# Nanobody substitutions against a bacterial RidA family protein

Target, a bacterial RidA family protein: MAIEKQVVRYGPMEQFIPEGVRSGDLLTLSGQVSLDASGAVVGEDDIAAQVVQAYKNVKEVLSHFDATMDNIVDEMWLVTDISNVMASMGTVWPLRAEAYGVANPDVSQTLVQVGGLAMPGLMIEVKCIARV

Starting nanobody (VHH), numbered sequentially along the chain: QVQLQESGGGLVQAGGSLRLSCAASGSTLRVLANGWYRQAPGKQRELLASIFSDGILKYADSVKDRFTISRDNAKNTVYLQINSLKPEDTAVYYCNSIDIDDYGYLYIYWGQGTQVTVSS

This is the structural model for those sequences.
């Protein structure tokens, strides 16, 4: 029996992947990075700007499913330089909280360093799973 | 750095045809996919057709019976044949290229667009 999927496809990578896929109550988002609608990197060498843009893109995907940040139950931070991220936590953690609209979001979290992200200049990718 | 230049737009009567071209120049990375898009005034940019490096073609349902994407690798040029044109096809048409370098990094390039105007 095939699983029914509601697929939302747009943005700079739409030729390759959807931005979000819903199956029943489960909504998975493709990892969101600091790209604007044209596919240009926003905030080169600026982790704070990239966190802000990545969550802006997360919110955009959620909006196509009539969902909000409150629907997210799990997130993963895939980063290119974990030492830089840890040194910047005093700045980026409050920006993350601001994106969720609460001081301490009830969202499970993984932070991991990776060998690289898909485009030069990207410092963080935010992968989210939501329940709708 | 890759530069993309569209050509072949213009004014055409309803029912007519045009062939749009997208010529790539500059440093050549490996092309993973090319796409043709359009944007009418006040509307979102719309993906019309894709050609992938493995030869797979994809089309938006709205145009799949009227538009054909192709690529001439010798000329580094991607084409969009647009047939049976309707006034609703009036838009600026854009091409893009999604390329990859030897390190695995992706690059996205856009052309400047070419105007297609279909008169009734």
């Amino acid at each position: 029996m095939a699983i029914e999927k509601q697929v939302v496809r747009y943005g700079p990578m739409e030729q390759f992947i959807p931005e979000g896929v819903r199956s029943g109550d489960l909504l998975t988002l493709s990892g969101q990075v600091s790209l604007d609608a044209s596919g240009a990197v926003v905030g080169e060498d600026d982790i704070a700007a990239q966190v802000v843009q990545a969550y802006k893109n997360v919110k955009e995907v959620l909006s196509h499913f009539d969902a909000t940040m409150d629907n997210i139950v799990d997130e993963m931070w895939l980063v290119t330089d974990i030492s830089n991220v840890m040194a910047s936590m005093g700045t980026v953690w409050p920006l993350r909280a601001e994106a969720y609209g609460v001081a301490n979001p009830d969202v499970s979290q993984t932070l991991v360093q990776v060998g690289g992200l898909a485009m030069p200049g990207l410092m963080i990718e935010v992968k989210c799973i939501a329940r709708v | 750095q890759v530069q993309l230049q569209e050509s072949g737009g213009g004014l055409v009567q309803a029912g007519g045809s045009l062939r749009l071209s997208c010529a790539a120049s500059g440093s050549t990375l490996r092309v993973l996919a090319n796409g043709w898009y359009r944007q009418a005034p006040g509307k979102q940019r719309e993906l019309l057709a894709s050609i992938f490096s493995d030869g797979i073609l994809k089309y938006a349902d709205s145009v799949k019976d009227r538009f054909t994407i192709s690529r001439d690798n010798a000329k580094n040029t991607v084409y969009l044949q647009i047939n049976s044109l309707k006034p609703e096809d009036t838009a600026v048409y854009y091409c893009n290229s999604i390329d990859i370098d030897d390190y695995g990094y992706l690059y996205i390039y856009w052309g400047q667009g070419t105007q297609v105007t279909v008169s009734s």

All structures here are predicted, and every binding outcome is computed from them rather than measured.

## CDR3 and the target loops

Y105I/Y107F changes two tyrosines in the binder's CDR3, and predicted affinity falls steeply relative to the starting design. Originally, binder Tyr105 lies against target Met119 and Pro120, and binder Tyr107 also rests on Pro120. The mutant cannot be placed reliably on the target, so its contacts are unknown. Aromatic rings suit proline and methionine surfaces, which makes the lost ring at 105 a plausible cause, but this mutant does not separate the two substitutions.

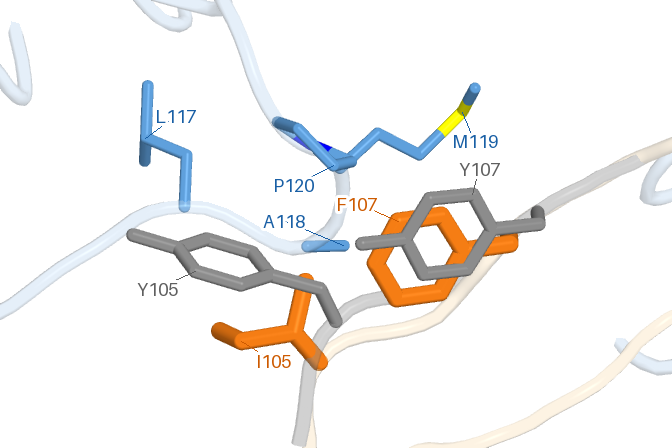
Y105I/Y107F near target Leu117, Ala118, Met119 and Pro120, with old side chains in gray, new ones in orange and target residues in blue. Dashes in these pictures mark polar contacts in a single prediction; a bond that most other predictions lack is treated as absent in the text.

I108W, also made on the starting design, is strongly disfavored by the calculation. Binder Ile108 fits against target Pro12 and Met119, touching both loops, whereas the tryptophan mutant has no dependable binding geometry. The indole may simply be too large for that space.

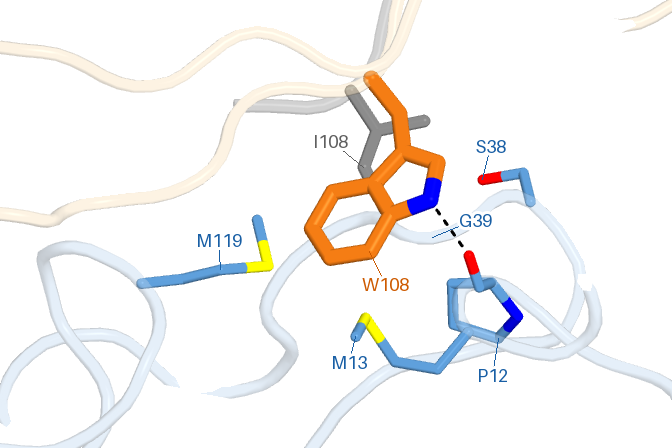
I108W with target Pro12, Met13, Ser38, Gly39 and Met119.

With L106Y, predicted affinity falls. Binder Leu106 contacts target Met13 and forms a backbone-to-backbone hydrogen bond with target Ala118. Tyrosine keeps the bond but leans on Ala118 instead of Met13, and the backbone of binder Asn34 loses its hydrogen bond to target Gln15. The larger ring may shift how the nanobody sits. The starting design remains the running best.

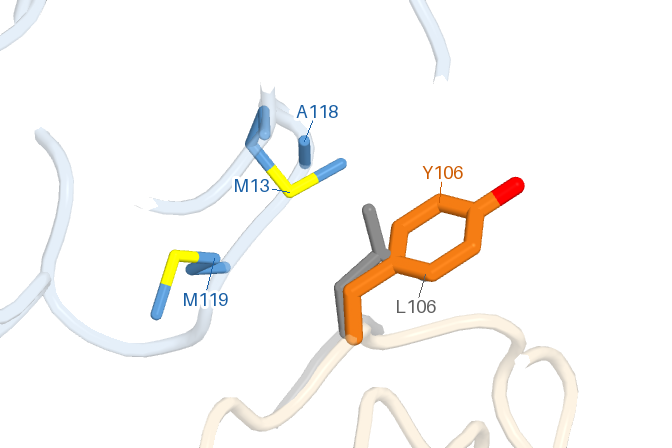
L106Y with target Met13, Ala118 and Met119.

## CDR1 beside target Gln15

N34Y/Y103D pairs a CDR1 substitution with one in CDR3, and predicted affinity rises. Binder Tyr34 hydrogen-bonds to target Gln15 through its backbone, just as Asn34 does, while binder position 103 makes no lasting target contact as either tyrosine or aspartate. Elsewhere, binder Asn96 loses its hydrogen bond to Gln15. These contacts do not explain the gain, and neither substitution can be credited alone. Both are carried forward in the new running best.

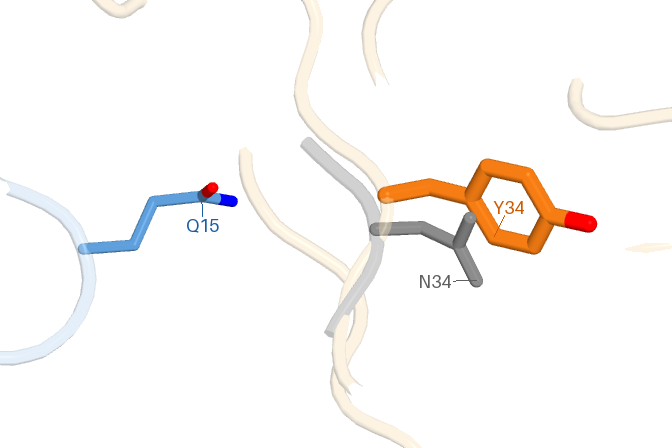
N34Y beside target Gln15.

Predicted affinity falls when G35A is added. Binder position 35 only grazes target Gln15 with either residue, but the neighboring Tyr34 loses its backbone hydrogen bond to that glutamine. Even a methyl group may be enough to disturb the local backbone, and Gly35 stays.

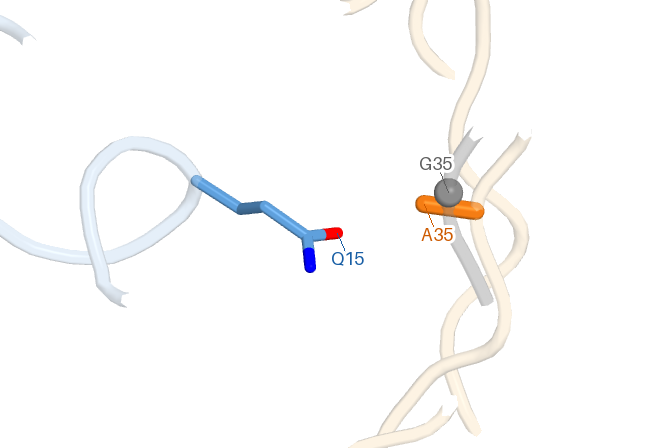
G35A beside target Gln15.

## CDR3 along target Ala118 to Pro120

The calculation disfavors T28N/L106F. Binder position 28, in CDR1, has no persistent target contact before or after. In the running best, the only steady contact of binder Leu106 is its backbone hydrogen bond with target Ala118; phenylalanine preserves this and adds packing against target Met13. The contacts therefore do not account for the decline, which could come from either substitution. Neither is kept.

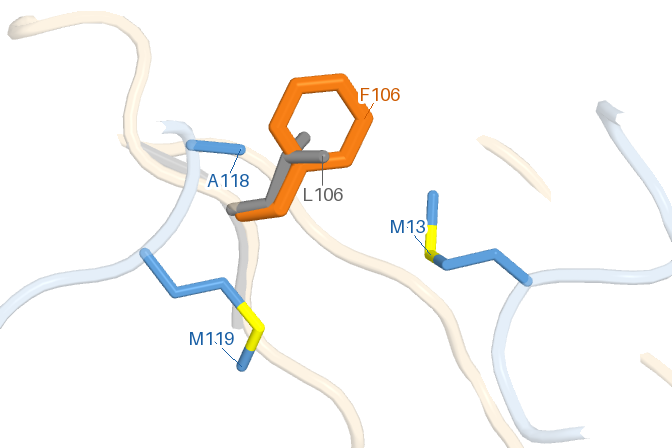
L106F with target Met13, Ala118 and Met119.

For Y105F, predicted affinity falls below that of the running best. Binder Phe105 covers target Met119 and Pro120 as the tyrosine does, so no lost contact explains the result. The missing hydroxyl might matter for solvation or for the shape of CDR3. Tyr105 is retained.

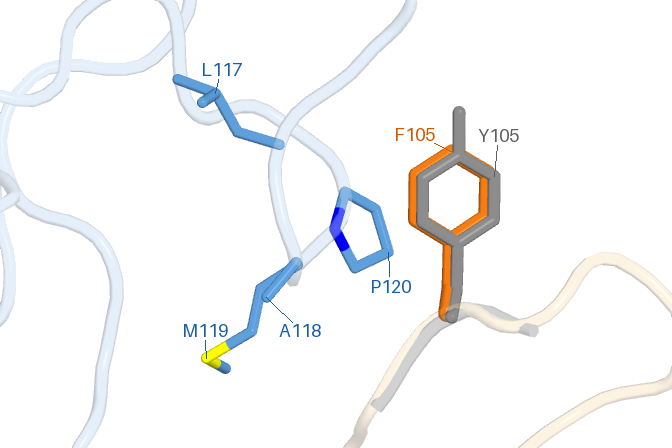
Y105F with target Leu117, Ala118, Met119 and Pro120.

## The binder face around target Pro12 to Phe16

A33S, in CDR1, is heavily disfavored by the calculation. Binder Ala33 sits against target Phe16, and serine keeps that contact while adding a hydrogen bond to target Gln15. Binder Ile98 and Ile108 also gain contact with target Met13, and binder Trp110 with target Pro12. However, the backbone bond from binder Tyr34 to Gln15 disappears. One reading is that the hydroxyl draws Gln15 away from a better partner while placing a polar group beside a hydrophobic ring. Ala33 stays.

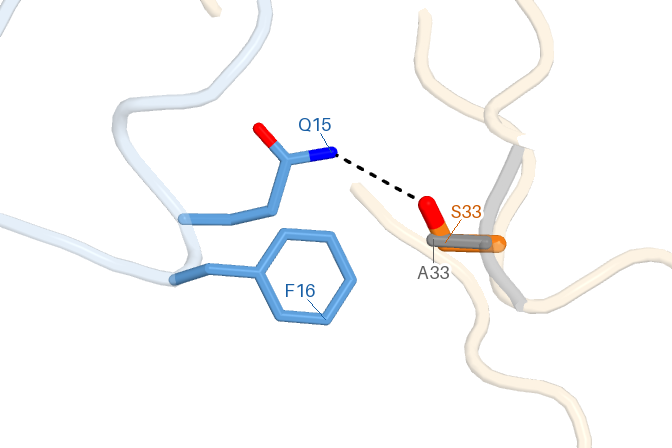
A33S with target Gln15 and Phe16.

With N96K, at the base of CDR3, predicted affinity rises. Binder Asn96 makes only marginal contact with target Gln15 in the running best, whereas lysine hydrogen-bonds to both Gln15 and the backbone of target Pro12. Binder Tyr37, in the framework, also gains a hydrogen bond to target Glu14. The longer side chain probably brings its amino group to acceptors that asparagine cannot easily reach. N96K joins N34Y/Y103D in the running best.

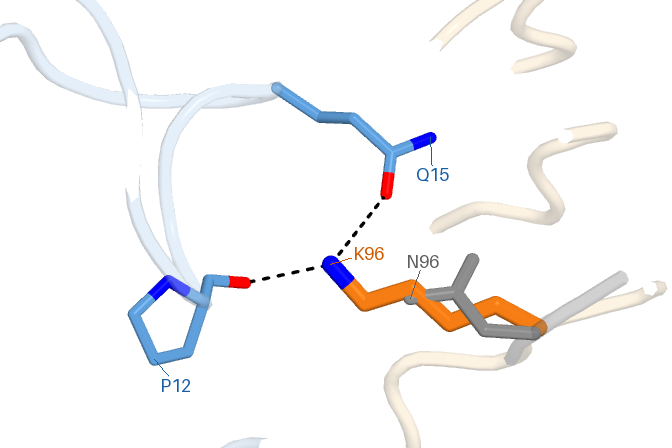
N96K with target Pro12 and Gln15.

G35L makes predicted affinity fall sharply. Binder Gly35 only brushes target Gln15, and with leucine there the model finds no convincing arrangement of the complex. Together with the alanine result, this suggests that the position has little room for a side chain or depends on glycine's backbone freedom.

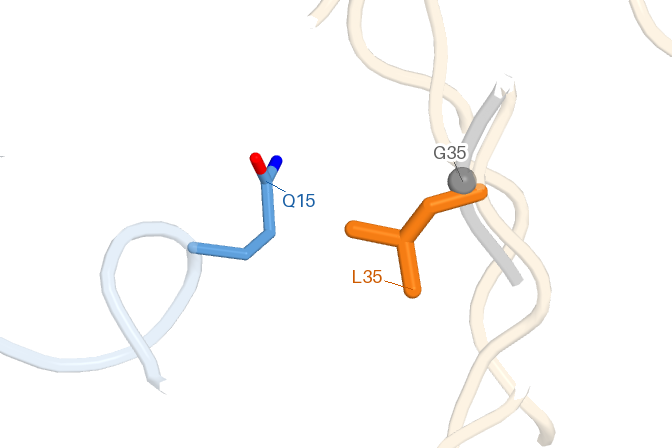
G35L beside target Gln15.

The calculation strongly disfavors S50R, in CDR2. Binder Ser50 lies against target Gln15 and hydrogen-bonds to it, while the arginine mutant's placement is too uncertain for contacts to be assigned. A long, charged side chain probably crowds a site that suits a small hydroxyl. The running best is unchanged.

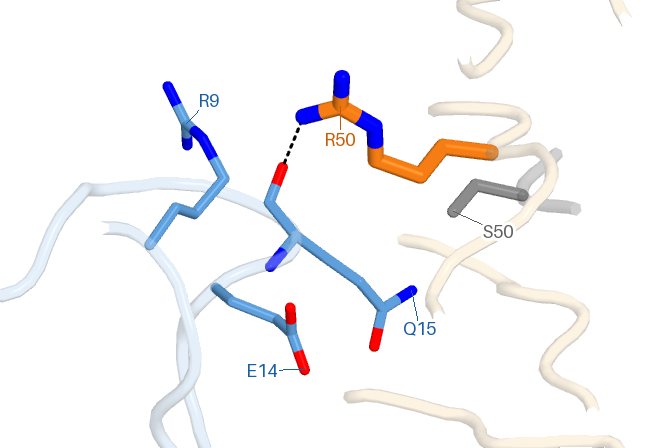
S50R with target Arg9, Glu14 and Gln15.

K96E/I98L brings a large fall in predicted affinity. Binder Glu96 still hydrogen-bonds to target Gln15 and touches target Pro12, but lacks lysine's bond to the Pro12 backbone, as expected of a carboxylate with no hydrogen to donate. The bonds from binder Tyr34 to target Gln15 and from binder Tyr37 to target Glu14 also vanish. Binder Leu98 meets target Met13 and Phe16 just as isoleucine does. Charge reversal near Glu14 is thus the likelier cause, although a cost from leucine cannot be excluded. Neither substitution is kept.

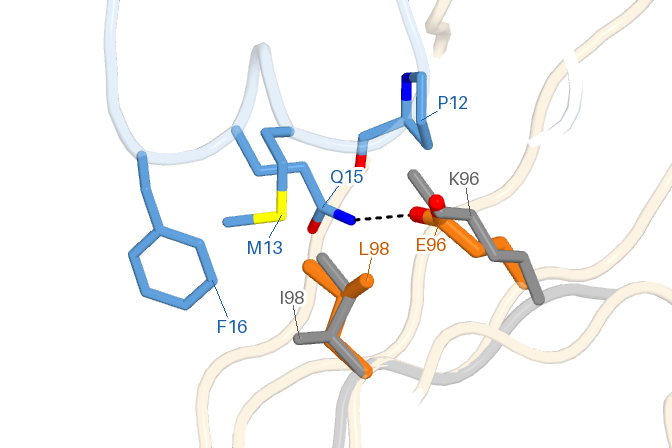
K96E/I98L with target Pro12, Met13, Gln15 and Phe16.

For S50G/I98D, predicted affinity falls far below that of the running best. Glycine removes the binder side chain that engages target Gln15, and aspartate puts a charge where binder Ile98 meets the nonpolar target residues Met13 and Phe16. Either could be costly, but the mutant gives no trustworthy model of the complex and their effects cannot be separated.

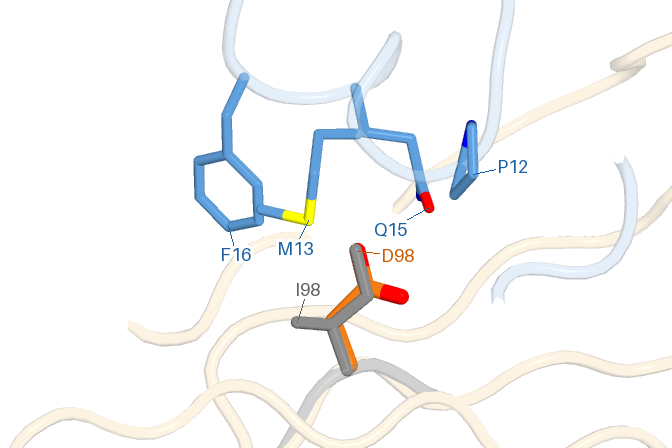
I98D laid onto the earlier design's pose, with target Pro12, Met13, Gln15 and Phe16.

## CDR2 away from the contact surface

I56T is favored by the calculation. Neither isoleucine nor threonine at binder position 56 touches the target consistently, so the contacts offer no explanation. A smaller, more polar residue might influence the conformation of CDR2, which carries Ser50 and Phe52, but that is conjecture. I56T is carried into the running best.

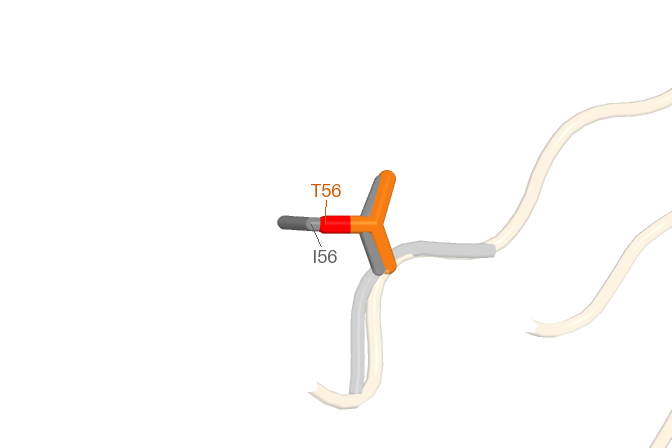
I56T, with no target residue close enough to be drawn.

## CDR3 at target Met13 and Pro120

With L106F/Y107D, predicted affinity falls by a wide margin. Binder Phe106 retains leucine's contact with target Met13 and its backbone bond with target Ala118, and adds packing against Ala118. Binder Asp107, however, scarcely reaches target Pro120, on which the tyrosine ring rests, and binder Lys96 loses its hydrogen bond to target Gln15. Losing the ring against proline is a plausible cause, although L106F also appears in an earlier disfavored mutant and may contribute. Neither is carried forward.

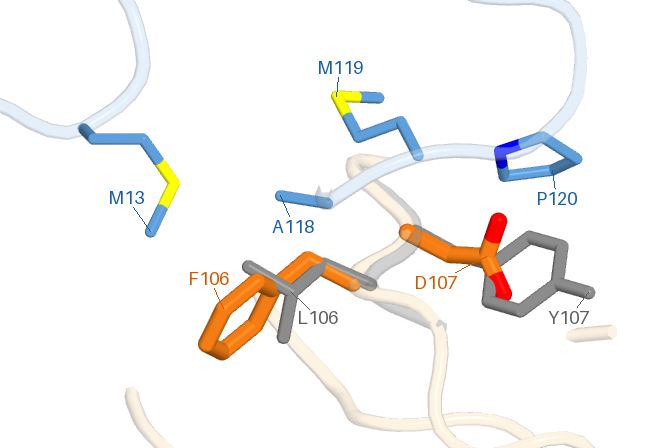
L106F/Y107D with target Met13, Ala118, Met119 and Pro120.

## The whole interface

The best design overall is N34Y/I56T/N96K/Y103D. Its predicted affinity is far above that of the starting nanobody, and its interface is modelled with confidence.

Final sequence: QVQLQESGGGLVQAGGSLRLSCAASGSTLRVLAYGWYRQAPGKQRELLASIFSDGTLKYADSVKDRFTISRDNAKNTVYLQINSLKPEDTAVYYCKSIDIDDDGYLYIYWGQGTQVTVSS

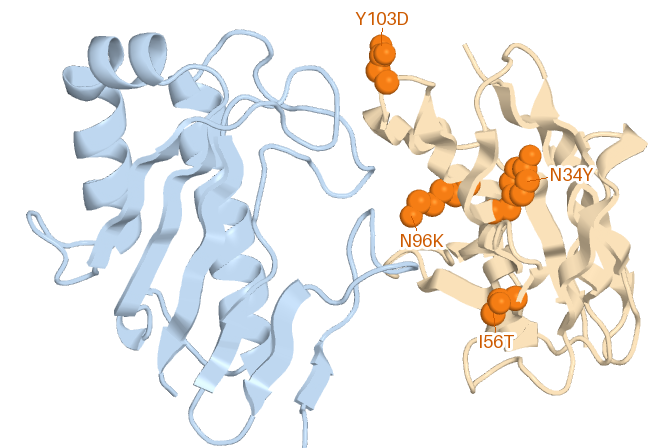
The whole final complex, with the target in pale blue, the binder in pale orange and the side chains that differ from the start as orange spheres.

The predictions favor a binder that surrounds target Gln15 with well-placed hydrogen-bonding partners: the backbone of residue 34, a small Ser50, and a long donor, Lys96, which also reaches the target's Pro12 backbone. Among the binder's framework residues, Tyr37 bonds to target Glu14, Leu47 lies against Glu14 and Gln15, and Trp110 bonds to the backbone of target Ser38.

Around this polar center, the favored contacts are mostly nonpolar. Binder Ala33, Phe52 and Ile98 cover target Phe16, binder Ile98 and Leu106 meet target Met13, and binder Ile108 touches target Pro12. On the target's other main loop, the predictions favor binder tyrosines at 105 and 107 over the Met119 and Pro120 surface, with the Leu106 backbone paired to Ala118. Binder Thr56 and the Tyr34/Asp103 pair are also favored, for reasons the contacts do not reveal.

The calculations argue against adding a side chain at binder position 35, or placing serine at 33, arginine at 50, phenylalanine at 105, tyrosine at 106 or tryptophan at 108. Acidic residues at 96, 98 and 107 and phenylalanine at 106 also look unpromising, though each appears only alongside another substitution. Extra contacts alone do not ensure higher predicted affinity, particularly when the binder's backbone bond to target Gln15 is lost in exchange.